The target is SPRY domain-containing SOCS box protein 1 from Strongyloididae.

Target sequence: MMGQTPSRNETRNESRNESRNTVLGGTSPNPGREEANLFDFIPEDNEFGQNGGGVGTGDGSQNPSSIAIRNRLAYRFSLHRIHQNLLQFNRQFPSQRPSSETSRRQLKLSCNIGDDEYKEYYDADIGYPEKFKIIIEGGPPDRKVMEEHAWNPNDSSLNIYVKDDDPLTLHRNPVAQSTDCIRGKVGFKKGFHVWKITWPLRQRGTHAVIGVATKNARLQSVGYTSLIGSTVDSYGWDIVRLKCSHDGRNNVHWGYPNENWNNYLGIGESFSVPESIYCILDMDEGYMAFATEEEYLGVAFRGLRGKELFPIVSAVWGHCEITMEYMGGVPPEAPSLMSTCRRAIRSHVGRKNLYKIFDLDLPNSCIEYLLYR

Starting minibinder: MTIEEYYADNLTDEERELVRRGVRKMKRKYGVDMDERFEPPDEEDKEANLEQLLDQMQNILEED

Predicted starting complex, target first:
Amino acid sequence: MMGQTPSRNETRNESRNESRNTVLGGTSPNPGREEANLFDFIPEDNEFGQNGGGVGTGDGSQNPSSIAIRNRLAYRFSLHRIHQNLLQFNRQFPSQRPSSETSRRQLKLSCNIGDDEYKEYYDADIGYPEKFKIIIEGGPPDRKVMEEHAWNPNDSSLNIYVKDDDPLTLHRNPVAQSTDCIRGKVGFKKGFHVWKITWPLRQRGTHAVIGVATKNARLQSVGYTSLIGSTVDSYGWDIVRLKCSHDGRNNVHWGYPNENWNNYLGIGESFSVPESIYCILDMDEGYMAFATEEEYLGVAFRGLRGKELFPIVSAVWGHCEITMEYMGGVPPEAPSLMSTCRRAIRSHVGRKNLYKIFDLDLPNSCIEYLLYR
Amino acid sequence: MTIEEYYADNLTDEERELVRRGVRKMKRKYGVDMDERFEPPDEEDKEANLEQLLDQMQNILEED
């Protein structure tokens, strides 16, 4: 199904774009969002909380490689745009196409980067998936399909209900000392799926978490916590702390996408997660990612194959109202010959060596296909 | 209108300071301006929302 932009086809849930809010101030989307777009992929290894202390200071969890990765993440958006320009140049002037080694050298020189940064650029999965683009450009599915994928009123904390007049929207009662969750009606085992979460900024409080969970995840906890992602039964992105977690009780967590931005600037300004965020779940490849209306934030979670995962949120704010809009999916299909070859080539080359794909002396269209362009 | 201003008649001096410190820490550590994001609740929910706010501010101030 060809997708339309989902925000345009939703009535009440698109109100953020038409809110006529007075916060159109200059620091809002345009300049900050372009700088936020510098972070197109997910840092590996939870620089933030890998060692319990996270940036807890002073122990081995804060090493020079983590600091270097943070600084190079600030360059990655720029490298992506420069790489696109180089590919465009090669298309326009194919008779001037340099050798593979010359092309790598020219990219390094034009980007003012060393070999390690160049290698990390191609090791990162920095492009967004084509299936996501197709779904979004095709527009939302019928309202009936959205409602079939909505919040499950029979699978929630007792402190959450689904609104009678809007079956896509949950409401949390103002219960003290409680963190409360609700799962979606549909668990995903296969296929590629996209849904949009709309969570007003004023309704997030001190803990707001978006993610996926198995049937076994707890739906309520005492206190105010980032409940989703605390165990092996869930994967959670805390949109206040900008931190992803899975099995967080064993300190398996990391910054996403903007932790390095906040630490690097040292001024307390943060990438702000907008009111609407896309959740991208590929159960065939086994990953989850997020995107705003303006940028793809990269892969947040890996290792999801073989599970049954439900959309989930956890909330602590009284009277918050969170809307989930299923945007569509692509069912699992037998892979095409081209897709099978791409997978085989990428597997043989290895994720760390994807930058060597230029050594294959292929037309630019093939190179772009192999890099998920 | 700030959170403190909205709840002025409902806060003790100690609770007012708790709110000030909590809001400041949320902005400093996470870049979240809770006063800018504040939406007054309906009157019937005002007291319950204040109770949650104070609990959350205390929790944030005790967080590492």

All structures and effects described here are computer predictions, not measurements.

## Trial 1: R37Y and D55A

The starting design is the first parent, the best design so far. R37Y replaces a binder loop arginine that contacts target L201 and R202, hydrogen-bonds to S272 and lies near the like-charged R204. D55A removes a helix 3 carboxylate that hydrogen-bonds to target Q177 and touches Y224. The variant is predicted to bind more weakly. It has no reliable modelled pose, so lost hydrogen bonding is only a possible cause.

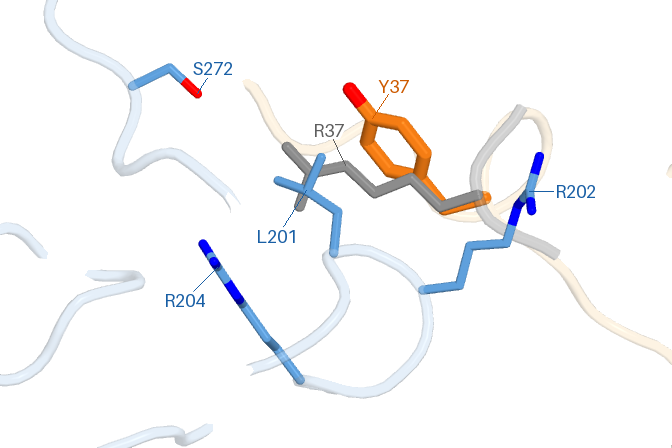
R37Y beside target L201, R202, R204 and S272, with the old side chain gray, the new one orange and target residues blue. Throughout, dashed lines are the polar contacts of just the one model drawn; a bond that most other predictions lack is treated as absent in the text.

## Trial 2: M26R and V32T

M26R changes a helix 2 methionine resting on target T206, and V32T a loop valine grazing target V240. Predicted affinity decreases sharply. The new contacts are uncertain, but both replacements add polarity where nonpolar packing may be preferred.

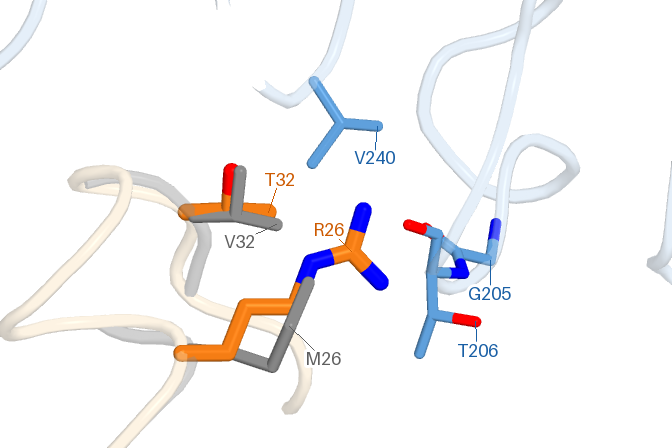
M26R and V32T overlaid on the parent's pose, near target G205, T206 and V240.

## Trial 3: E39T, Q56H and N59W

Binder E39 lies against target R202, while binder N59 brushes target H207 and Y224. Binder Q56 hydrogen-bonds to the target's T206 side chain and T206 and V316 backbone, and contacts Y224 and W317. With all three replaced, the design underperforms in silico. No dependable pose emerges, though histidine may be unable to reproduce glutamine's hydrogen bonds.

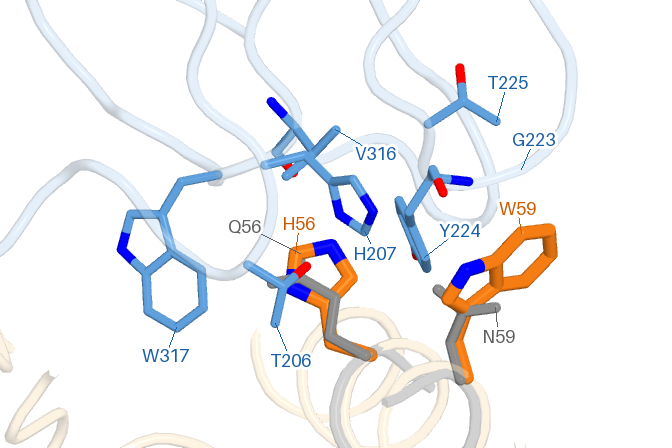
Q56H and N59W among target T206, H207, Y224, V316 and W317.

## Trial 4: R37Y and Q56M

R37Y again removes the arginine beside target L201 and R202, and Q56M removes the amide bonded to target T206 and V316. Predicted affinity decreases, and the binder's placement is uncertain. Methionine is about glutamine's size but cannot donate hydrogen bonds through its side chain, which may contribute.

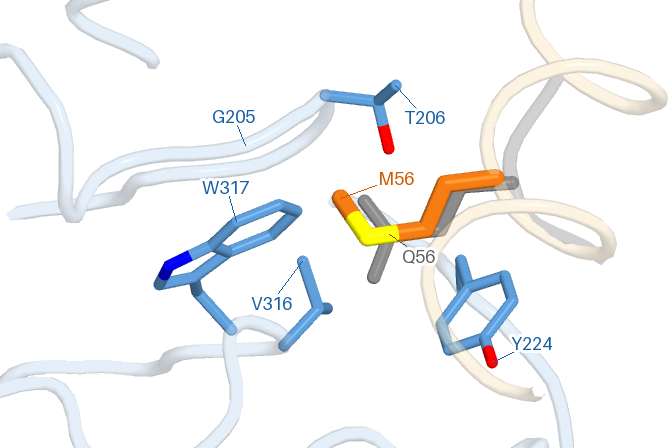
Q56M with target T206, Y224, V316 and W317.

## Trial 5: E36L, D55R and E63Q

Three acidic binder residues change: E36 skims target R202, D55 hydrogen-bonds to target Q177, and E63 forms a salt bridge with target R241. This variant is predicted to bind much more weakly. Its contacts are unresolved, but a shift toward positive charge plausibly suits this arginine-rich site poorly.

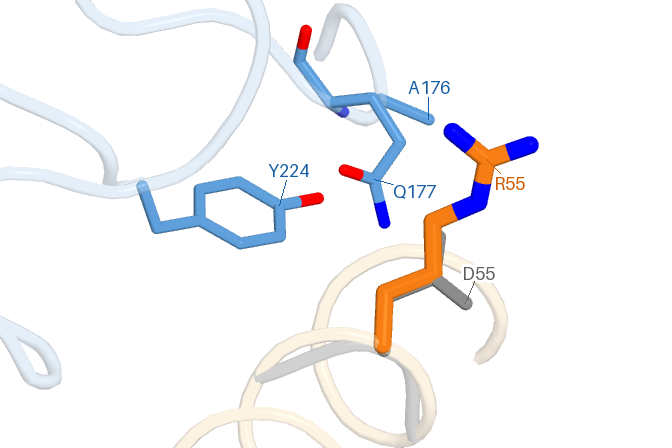
D55R overlaid on the parent's pose, beside target A176, Q177 and Y224.

## Trial 6: E51D and E63L

E51D shortens a helix 3 side chain in marginal contact with target A176, and E63L replaces the loop partner of target R241. The pair underperforms badly in silico, with no trustworthy pose. Leucine cannot form a salt bridge, making E63L the likelier cause.

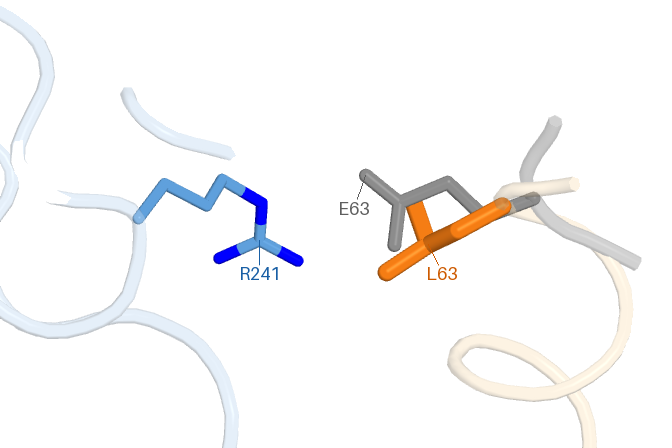
E63L overlaid on the parent's pose, next to target R241.

## Trial 7: E39R and Q52N

E39R reverses a charge beside target R202. Q52N shortens a helix 3 glutamine that hydrogen-bonds to target R172 and touches P174 and V175. The design is predicted to bind more weakly. Repulsion from R202 is a reasonable guess, although the geometry is too uncertain to support it.

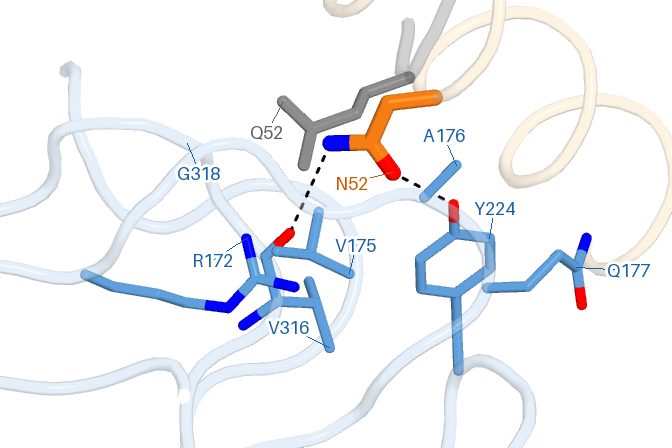
Q52N among target R172, V175, A176, Y224 and G318.

## Trial 8: D45G and E63M

D45G removes a helix 3 side chain hydrogen-bonded to target H319, and E63M removes the charge paired with target R241. Predicted affinity decreases steeply, and the complex cannot be modelled reliably. Every replacement of E63 so far accompanies a large loss, suggesting that its salt bridge matters, though it never changes alone. Glycine may also loosen the helix.

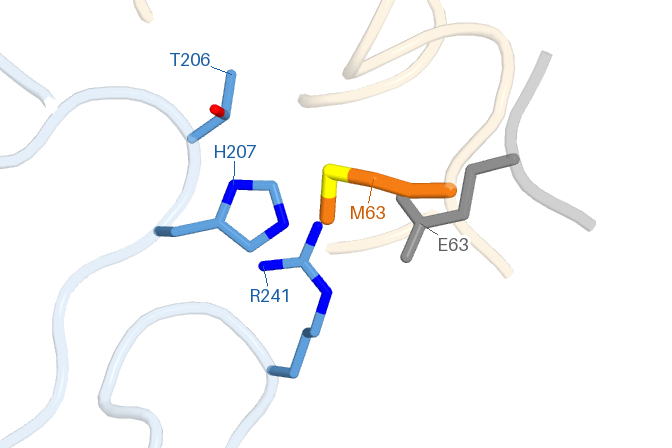
E63M overlaid on the parent's pose, with target T206, H207 and R241.

## Trial 9: Q52S and D55A

Two helix 3 residues shrink: Q52, which hydrogen-bonds to target R172, and D55, which hydrogen-bonds to target Q177. The variant is predicted to bind more tightly and becomes the parent.

Binder S52 now hydrogen-bonds to target Y224, and A55 rests against the same tyrosine. Binder L53 gains contact with target W317, while binder Q56 loses that contact and its bond to the V316 backbone. Smaller side chains may let the helix settle differently, with no carboxylate against the aromatic ring. Because D55A is tolerated here, suspicion for trial 1 shifts toward R37Y.

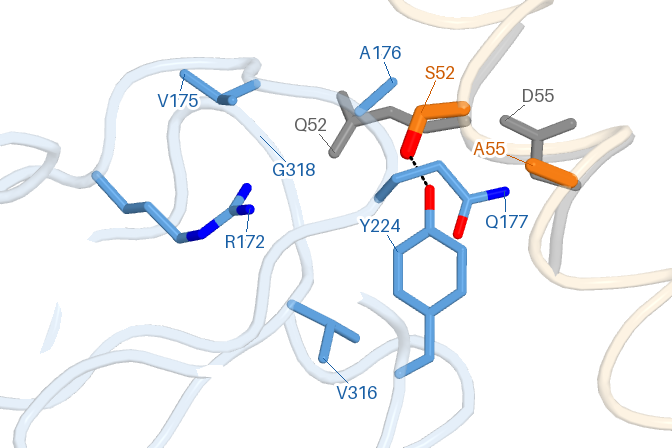
Q52S and D55A near target R172, A176, Q177 and Y224.

## Trial 10: M34L and D45N

M34L alters a loop residue lightly touching target W317, and D45N neutralizes the partner of target H319. Compared with the new parent, predicted affinity decreases greatly. Without a credible pose, the effect of a branched leucine cannot be separated from that of the lost charge.

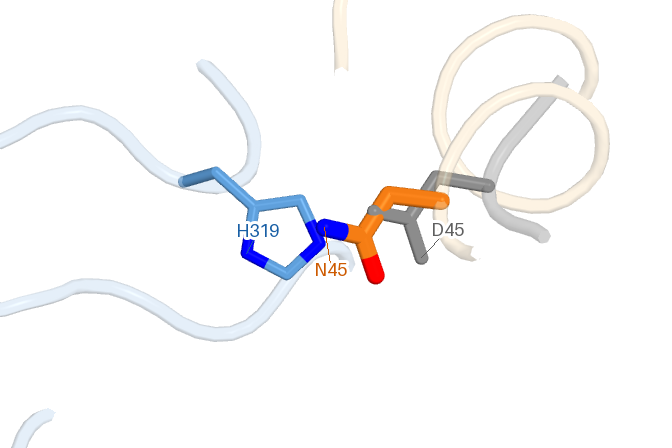
D45N beside target H319.

## Trial 11: R28D, N49M and S52Q

Neither R28 in binder helix 2 nor N49 in helix 3 contacts the target consistently. S52Q exchanges the serine bonded to target Y224 for the original glutamine. The combination outperforms the parent in silico, and all three replacements carry forward.

Binder D28 still makes no lasting contact, but M49 lies against target W317 and G318. Binder Q52 now touches target A176 and W317 and hydrogen-bonds to the G318 backbone instead of R172. Binder Q56 regains its interactions with target V316 and W317. Fuller packing around the tryptophan probably helps, although no single replacement can take the credit.

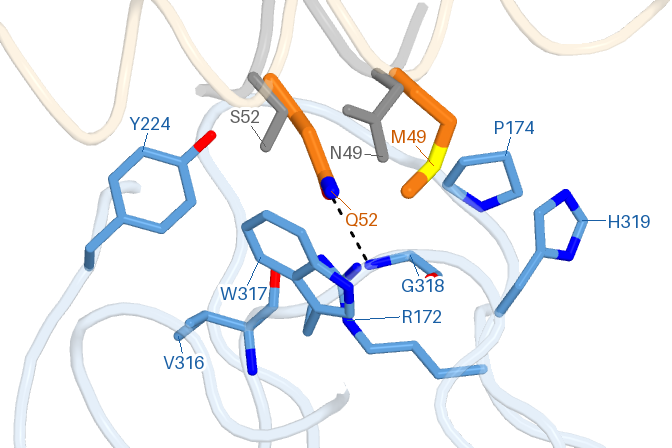
S52Q and N49M with target R172, Y224, V316, W317 and G318.

## Trial 12: E39L, Q52S and Q56I

E39L removes the acid beside target R202. Q52S and Q56I replace the glutamines that bond to the target backbone at G318, T206 and V316. The result is predicted to bind far more weakly, and its pose is unsettled. Since serine at 52 is tolerated in trial 9, isoleucine's inability to supply the hydrogen bonds at 56 is a plausible cause.

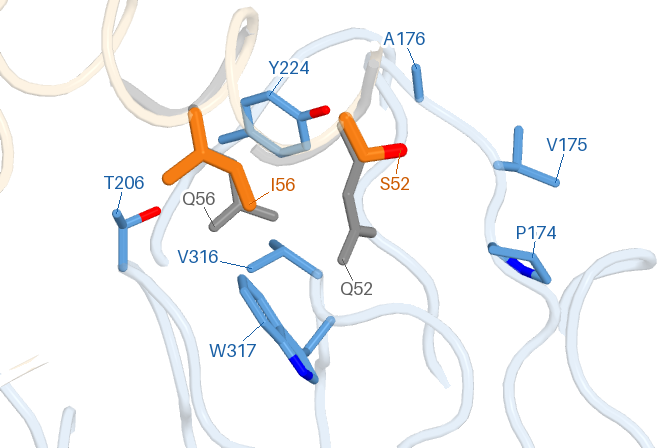
Q56I and Q52S overlaid on the parent's pose, near target A176, T206, Y224, V316 and W317.

## Trial 13: Y30F and E39Q

Y30F removes the hydroxyl from a helix 2 ring lying on target V240 and R241, and E39Q neutralizes the neighbor of target R202. Predicted affinity is essentially unchanged, so the parent stays. Binder F30 keeps both contacts, while Q39 only grazes R202. Apparently neither the hydroxyl nor this charge is essential.

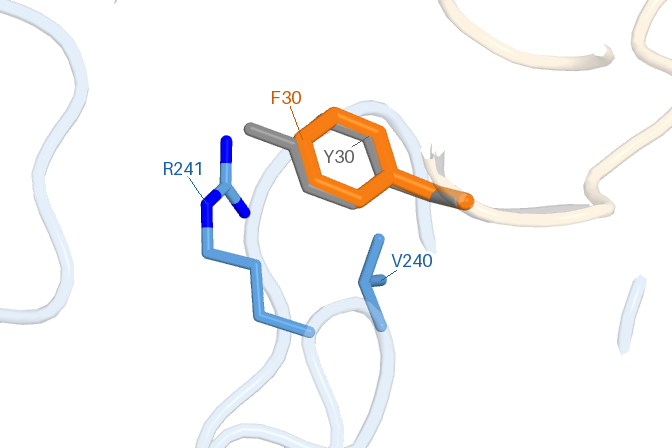
Y30F against target V240 and R241.

## Trial 14: R37K, A55D and Q56E

In the parent, R37 hydrogen-bonds to the target L201 backbone, A55 touches target Q177 and Y224, and Q56 bonds to target T206 and V316. The triple replacement underperforms severely in silico and yields no reliable contacts. Glutamate lacks glutamine's hydrogen-bond donor, and adjacent carboxylates may be costly to bury near Y224. Lysine's shorter reach could also contribute.

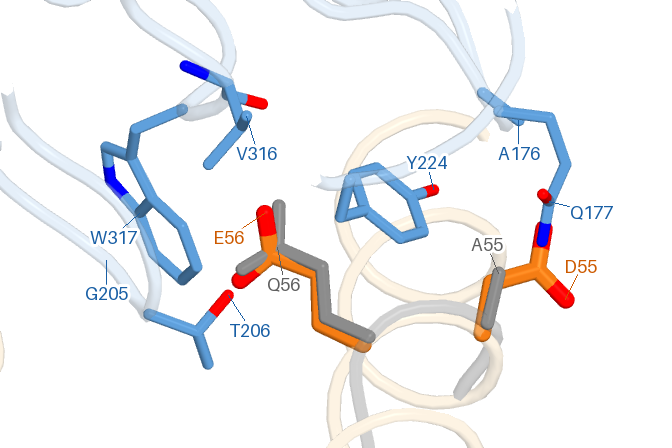
Q56E and A55D among target Q177, T206, Y224, V316 and W317.

## Trial 15: A55F and N59S

A55F enlarges the helix 3 residue beside target Q177 and Y224, and N59S trims another neighbor of Y224, one turn along. Predicted affinity increases, and both replacements are kept. Binder F55 spans target A176, Q177 and Y224, whereas S59 only brushes target H207 and Y224. The ring probably covers surface that alanine leaves open, though serine may contribute too.

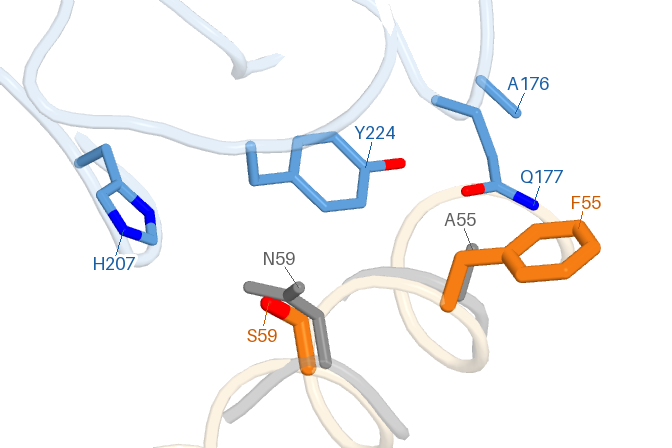
A55F and N59S with target A176, Q177, H207 and Y224.

## What the predictions favor

The best design comes from trial 15. It differs from the start by R28D, N49M, D55F and N59S, and is predicted to bind much more tightly.

Final sequence: MTIEEYYADNLTDEERELVRRGVRKMKDKYGVDMDERFEPPDEEDKEAMLEQLLFQMQSILEED

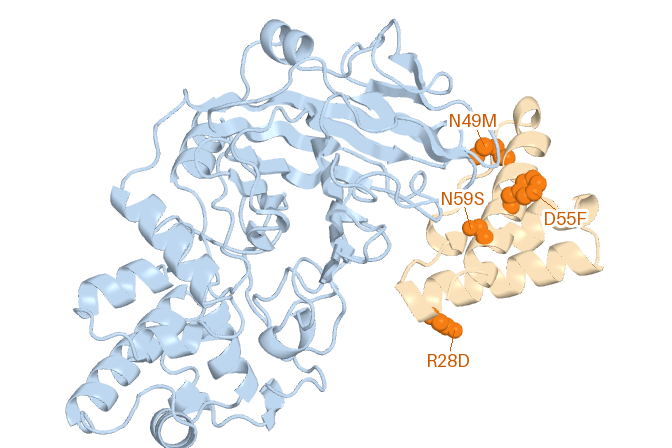
The final complex, with the target pale blue, the binder pale orange and side chains that differ from the start as orange spheres.

The predictions favor a helix 3 that combines hydrogen bonds to the target backbone with nonpolar packing. Binder glutamines at 52 and 56 supply the bonds, methionine at 49 and leucine at 53 meet target W317, and phenylalanine at 55 covers target A176, Q177 and Y224. Around this core, they favor binder E63 opposite target R241, D45 at target H319, R37 beside target L201 and R202, M26 on target T206, and an aromatic ring at 30 against target V240 and R241.

Because the replacements come in groups, these preferences are inferences. The patterns to avoid are losing the amide at binder position 56, removing the acids at 45 and 63, and placing a charge at 26 or 55.